# Antibody replacements against a Deinococcus STAS-like protein

The target is a STAS-like domain-containing protein from Deinococcus: MEITKVSLVNIAKTSVCTSSEDGIRVYDTIITEFTKNHIVDLSFKDVKYVISAFLNAAIGQLYKDYSDTYLRERLALSHVNNEQLEILREVIANAKKYYTNMALYEEHRREILGDDDGED

The starting binder is an antibody Fv: VH: QVQLQQSGAELAKPGASVNLSCKASGYAFTLYEMHWVKQRPGQGLEWIGYINPYDGYTSYNQQFKDKATLTADKSSSTAYMQLSRLTYEDSSVYYCARRPLIYLGYYGQLDVWGTGTTVTVSS VL: DVLMTQIPLSLPVSLGDQASISCRSSQNLLTSDGNNILEWYLQKPGQSPKLLIYKASNRFSGVPDRFSGSGSGTDFTLKISRVEAEDLGVYYCFQNDVEISTFGSGTKLEIK

Predicted structure:
Amino acid sequence: MEITKVSLVNIAKTSVCTSSEDGIRVYDTIITEFTKNHIVDLSFKDVKYVISAFLNAAIGQLYKDYSDTYLRERLALSHVNNEQLEILREVIANAKKYYTNMALYEEHRREILGDDDGED
Amino acid sequence: QVQLQQSGAELAKPGASVNLSCKASGYAFTLYEMHWVKQRPGQGLEWIGYINPYDGYTSYNQQFKDKATLTADKSSSTAYMQLSRLTYEDSSVYYCARRPLIYLGYYGQLDVWGTGTTVTVSS
Amino acid sequence: DVLMTQIPLSLPVSLGDQASISCRSSQNLLTSDGNNILEWYLQKPGQSPKLLIYKASNRFSGVPDRFSGSGSGTDFTLKISRVEAEDLGVYYCFQNDVEISTFGSGTKLEIK
């Protein structure tokens, strides 16, 4: 399986990774590589500042459509420091919780609106 | 089978250098960091550092940054450690061990170890 | 620099005894996602180290349930409920960091 390096700084065109719009471009690059059946090595090289809004747009969003097992096997990190990794860990934890709750909400909504013929 | 095959024993004089090798087989070499660990006779384990064999990134224990140099050859699936300016205190067994690259908050472990290479520094 | 201190350095036991080994870190090992970056390794005589416990309390595949890890933050404990001959050797705690990792000083489990 091929590995493609994806540079945060190169995709965002800045070492200051704070824009959700730039984060979405990283996300789009990642999913494009996944369609090619590639492993993505996401590089934090030369990142001077990064915030949770950027990382949620880039990485947190992946949890909507990809399982933790899939991402663990296909998305690696490089050049990440401890501070950046702590921010990312929180983003991932929140994204997992958010998309789990969203799935439960949609199941509840379907039950109320007519997939269940009288139950709740 | 996942294996780490380490090179044979080394005998060296003070002031010399040695190269140790750790050949990986049975897994995708570039998806794992290679860590190196020192153990003096009758002593505990000392973490030296690691290399990411995909891009050559290294991280070292501060005590070893002027002693050890880590490299990797993707084509031969082999990690190397050069020990320079040897002293008697460098006489030890040196282990290699792999750790999976960090995937989105997943913590890889040193799950496979080599059998060790003994380095003896003697005049 | 993270300092990992183990107590005791040597722990003589009789087979069948309970054993308890302590590890203290100079820095907090609890990450923002609620996991501790703390592992335990066993090195049997003449062998390479082997992983026993990760995330402070999770047994690695194939590790008997008589091994249990506990603790959080800076203070951690490994317990062996009934020591067997195959359990003898040196136990190391390990701070498994993304950049700089550190082994504890080691605890030798040996027969009285």

The site spans target strands (Ile3, Lys5, Leu75 to Leu77), a loop (His79) and helices (including Leu71, Leu85 and Arg89). Numbering runs sequentially along each chain, and antibody residues are marked heavy or light.

All structures are computed models, and the binding outcomes are predictions drawn from them. Each candidate is built from and compared with the reference, the best design so far.

## Heavy L104T and light T31S

What do threonine in CDR-H3 and serine in CDR-L1 do?

Result: The candidate is a poorer predicted binder. Heavy Leu104 ordinarily packs against target Leu71, Leu75 and Ile92, and light Thr31 against target Arg89. The candidate cannot be placed confidently. Threonine may be too short and polar for that hydrophobic patch, though either replacement could be responsible.

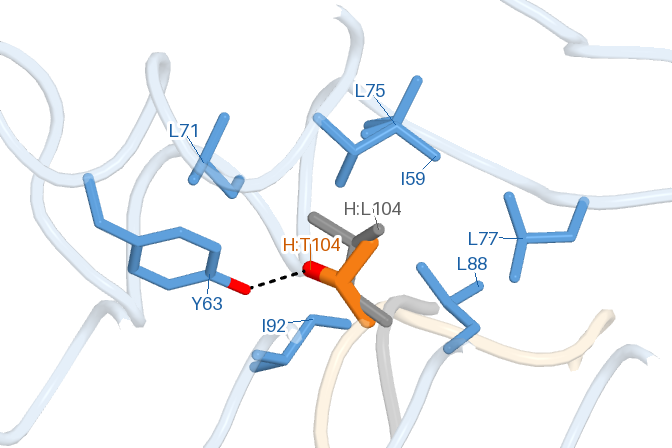
Heavy L104T near target Leu71, Leu75 and Ile92, with the old side chain gray, the new one orange and target residues blue. In every panel, a dashed line is a polar contact in that particular model; the text goes by what most predictions agree on, which may be fewer bonds.

## Light D97L and V98F

How does a more hydrophobic CDR-L3 fare?

Result: A weaker binder is expected. In the reference, light Asp97 hydrogen-bonds to target Asn82, while light Val98 touches Asn82 and Leu85. Leucine cannot form that side-chain bond and phenylalanine may crowd the helix, but no dependable pose shows which matters.

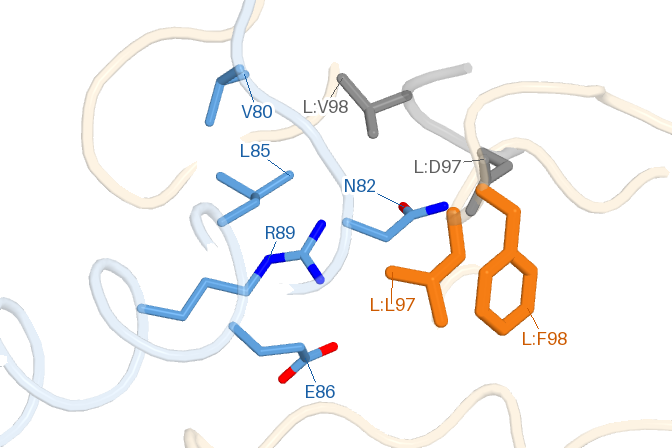
Light D97L and V98F, laid onto the earlier pose, near target Asn82 and Leu85.

## Heavy Y57R, I102T and L104H

What follows from adding polarity to CDR-H2 and CDR-H3?

Result: This is a poorer predicted binder, with an uncertain pose. Heavy Tyr57 normally rests against target His79, and heavy Ile102 pairs its backbone with target Leu77 while touching Leu85. With heavy Leu104 also replaced, lost hydrophobic packing is a plausible cause, though no single position can be blamed.

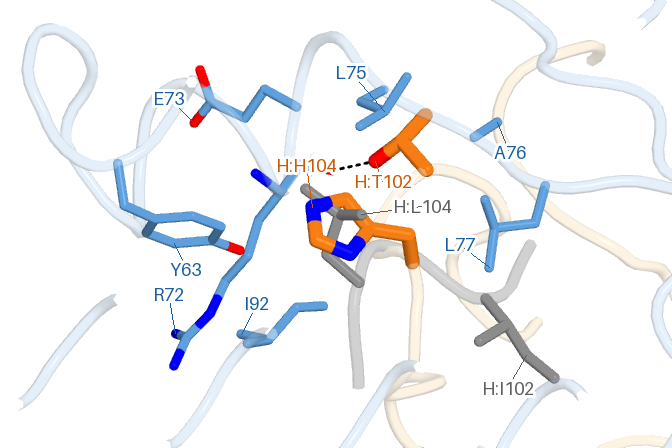
Heavy I102T and L104H near target Leu75, Leu77 and Ile92.

## Heavy Y103L

Can leucine stand in for this CDR-H3 tyrosine?

Result: The candidate is expected to be a weaker binder. Heavy Tyr103 lies against target Arg72, Leu75 and Ala76, whereas the leucine version has no reliable placement. Its shorter, branched side chain may cover this surface poorly.

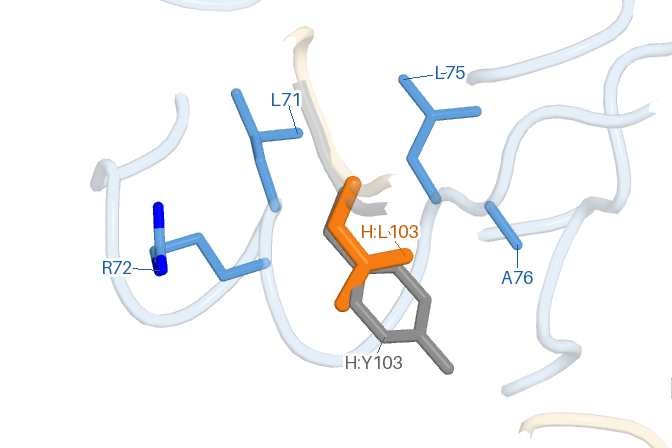
Heavy Y103L near target Arg72, Leu75 and Ala76.

## Heavy Y54M and light D33G

What do methionine in CDR-H2 and glycine in CDR-L1 bring?

Result: They give a poorer predicted binder, and its position is unresolved. The replacements remove heavy Tyr54's ring from target Ile3 and Lys5, and light Asp33's acid from beside target Arg89. Either loss could matter.

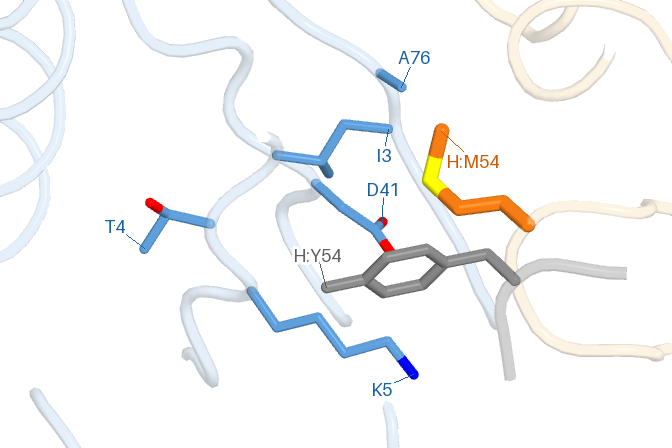
Heavy Y54M near target Ile3, Lys5 and Asp41.

## Heavy Y54R and Y107Q

What happens when tyrosines in CDR-H2 and CDR-H3 become arginine and glutamine?

Result: A stronger binder is expected, and it becomes the reference. Heavy Arg54 keeps the contact with target Ile3, gives up Lys5 and forms a salt bridge with Asp41. Heavy Gln107 only grazes target Arg89, which the tyrosine hydrogen-bonded, and heavy Leu101 leaves target Ala76. The new charge pair probably outweighs these losses, although it is not tested alone.

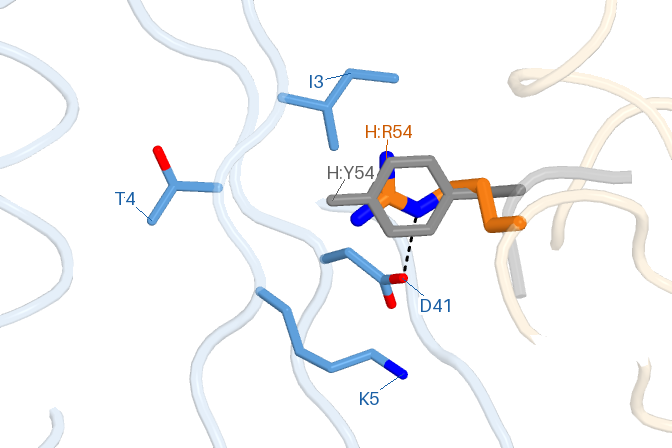
Heavy Y54R near target Ile3, Lys5 and Asp41.

## Heavy R54K and light D97N

How do conservative replacements in CDR-H2 and CDR-L3 compare?

Result: Predicted binding is about the same, so the reference stays. Heavy Lys54 retains the salt bridge to target Asp41 without touching Ile3, and light Asn97 still hydrogen-bonds to target Asn82. Elsewhere, light Ser32 gains a bond to target Glu90's backbone, while heavy Leu31 loses target Ile39. A positive charge at heavy 54 and a polar group at light 97 seem sufficient.

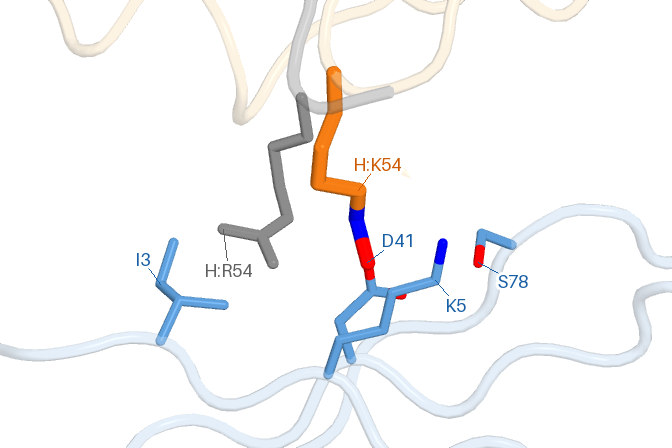
Heavy R54K near target Ile3 and Asp41.

## Heavy D55F and L104V

What comes of a ring in CDR-H2 and a shorter side chain in CDR-H3?

Result: The candidate is a far poorer predicted binder, without a trustworthy pose. In the reference, heavy Asp55 forms a salt bridge with target Lys5 and a hydrogen bond with His79. Heavy Leu104 by now also touches target Tyr63 and bonds backbone to backbone with Leu75. Phenylalanine lacks the acid and valine has less reach, so both may contribute.

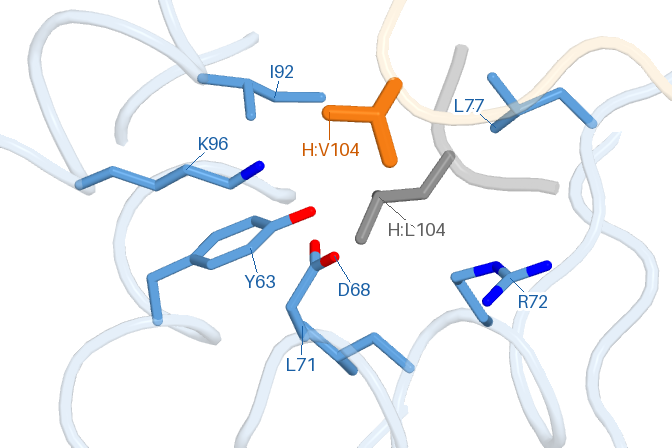
Heavy L104V near target Tyr63, Leu71 and Ile92.

## Heavy D55G

What if this CDR-H2 side chain is simply removed?

Result: A weaker binder is expected, and the modeled complex is uncertain. Glycine offers no side chain to target Lys5 or His79. This lone replacement suggests that heavy Asp55's polar contacts help, though added loop flexibility could also count.

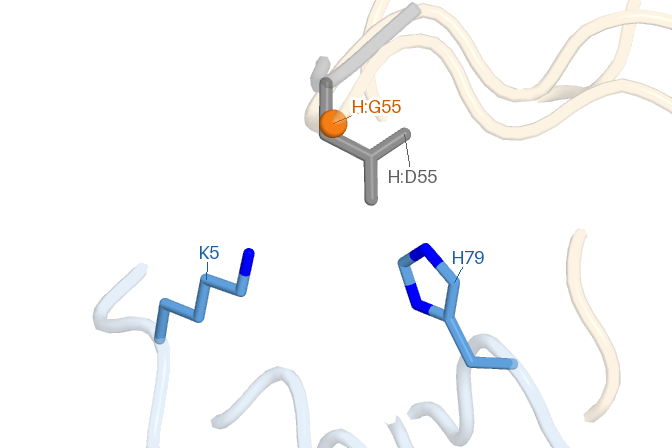
Heavy D55G near target Lys5 and His79.

## Heavy Y103T and light T31D

How do threonine in CDR-H3 and aspartate in CDR-L1 perform?

Result: The candidate is expected to be a much weaker binder, and no convincing pose emerges. Threonine probably covers little of heavy Tyr103's footprint on target Arg72, Leu75 and Ala76. Light Thr31 touches target Glu86 as well as Arg89, so an acid there may also meet repulsion.

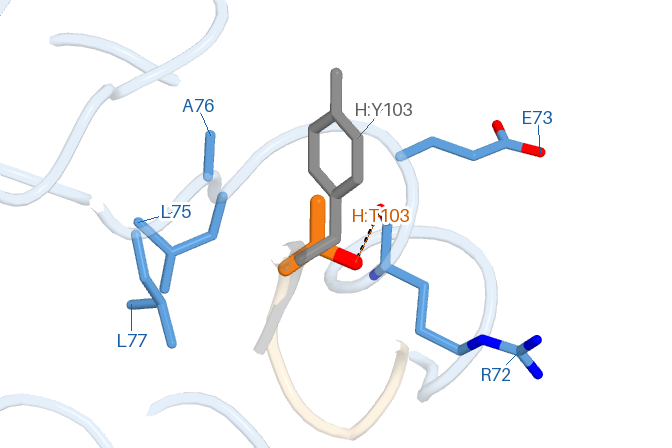
Heavy Y103T near target Arg72, Leu75 and Ala76.

## Heavy G105K

What does lysine do in place of this CDR-H3 glycine?

Result: It makes a poorer predicted binder, with doubtful placement. Heavy Gly105 only brushes target Leu77, Leu85 and Arg89. Lysine may lack room, bring positive charge too near the arginine or disturb the loop's shape.

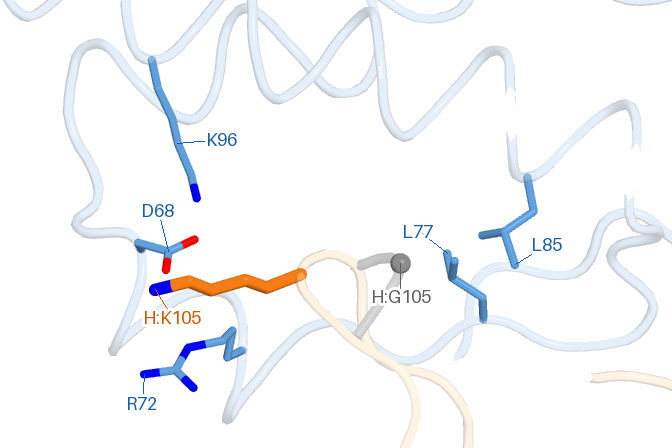
Heavy G105K, laid onto the earlier pose, near target Arg72, Leu77 and Leu85.

## Heavy Y103M

Can methionine stand in for this CDR-H3 tyrosine?

Result: The candidate is a better predicted binder and is carried forward. Heavy Met103 keeps target Arg72, Leu75 and Ala76 and adds Glu73 and Arg74. Heavy Leu104 trades packing on target Leu75 for Arg72, and heavy Tyr106 gains a hydrogen bond to target Lys96. A long, unbranched side chain apparently follows this surface better than leucine does, and a ring is not required.

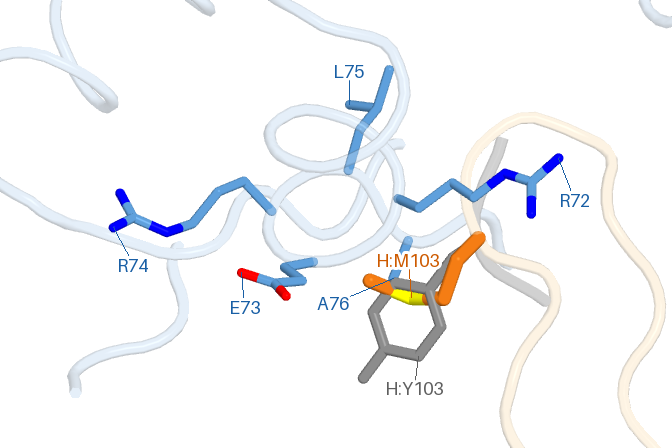
Heavy Y103M beside target Arg72 through Ala76.

## Heavy P100R

What changes when this CDR-H3 proline becomes arginine?

Result: This candidate is expected to be a stronger binder and takes over as the reference. Heavy Pro100 has no consistent target contact, whereas heavy Arg100 forms a salt bridge with target Glu73. Pairing with that helix acid likely explains the gain.

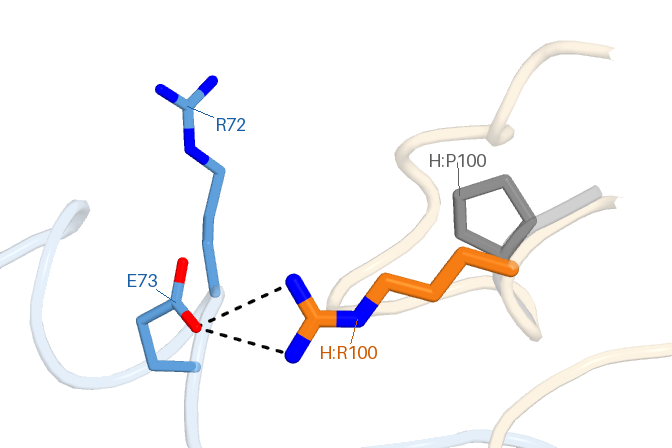
Heavy P100R near target Arg72 and Glu73.

## Heavy I102L, M103F and Q107L

How does CDR-H3 respond to these hydrophobic replacements together?

Result: They yield a far better predicted binder, the new reference. Heavy Leu102 keeps the backbone bond to target Leu77 and the packing on Leu77 and Leu85, and adds Val80. Heavy Phe103 extends methionine's footprint to target Ile39. Heavy Leu107 scarcely meets target Arg89, which the glutamine had come to hydrogen-bond.

Elsewhere, heavy Arg100 gains a bond to target Arg72's backbone, light Lys55 no longer sits near that arginine's like charge, and heavy Leu104 loses target Tyr63. Broader hydrophobic packing plausibly drives the gain, but no replacement is isolated.

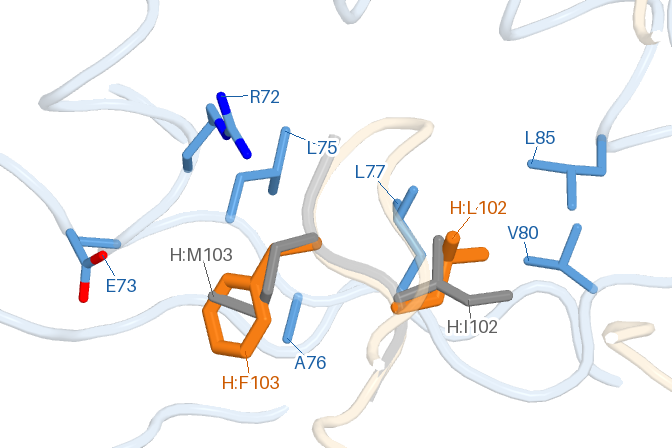
Heavy I102L and M103F near target Leu75, Leu77, Val80 and Leu85.

## The resulting design

The best design overall carries heavy Y54R, P100R, I102L, Y103F and Y107L, with the light chain unchanged: VH: QVQLQQSGAELAKPGASVNLSCKASGYAFTLYEMHWVKQRPGQGLEWIGYINPRDGYTSYNQQFKDKATLTADKSSSTAYMQLSRLTYEDSSVYYCARRRLLFLGYLGQLDVWGTGTTVTVSS VL: DVLMTQIPLSLPVSLGDQASISCRSSQNLLTSDGNNILEWYLQKPGQSPKLLIYKASNRFSGVPDRFSGSGSGTDFTLKISRVEAEDLGVYYCFQNDVEISTFGSGTKLEIK

It is a far better predicted binder than the start, and its interface is modeled with confidence.

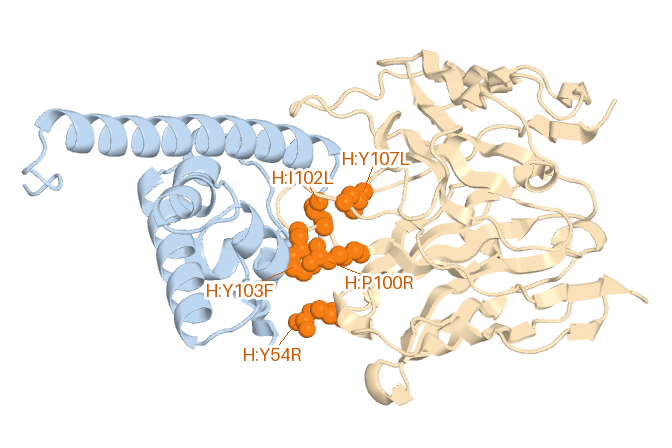
The final complex, with the target pale blue, the binder pale orange and side chains that differ from the start as orange spheres.

## What this target wants

The predictions favor a hydrophobic CDR-H3 whose backbone pairs with target Leu75 and Leu77: leucine at heavy 102 and 104, methionine or phenylalanine at heavy 103, and glycine at heavy 105. Around it, they favor positive charges at heavy 54 and 100, facing target Asp41 and Glu73, and aspartate at heavy 55 beside target His79. Light 97 suits a hydrogen-bonding partner for target Asn82.

The predictions disfavor leucine at heavy 103, glycine at heavy 55 and lysine at heavy 105. Smaller or polar residues at heavy 102 to 104 and a more hydrophobic CDR-L3 also look unfavorable, though that evidence comes from combined replacements.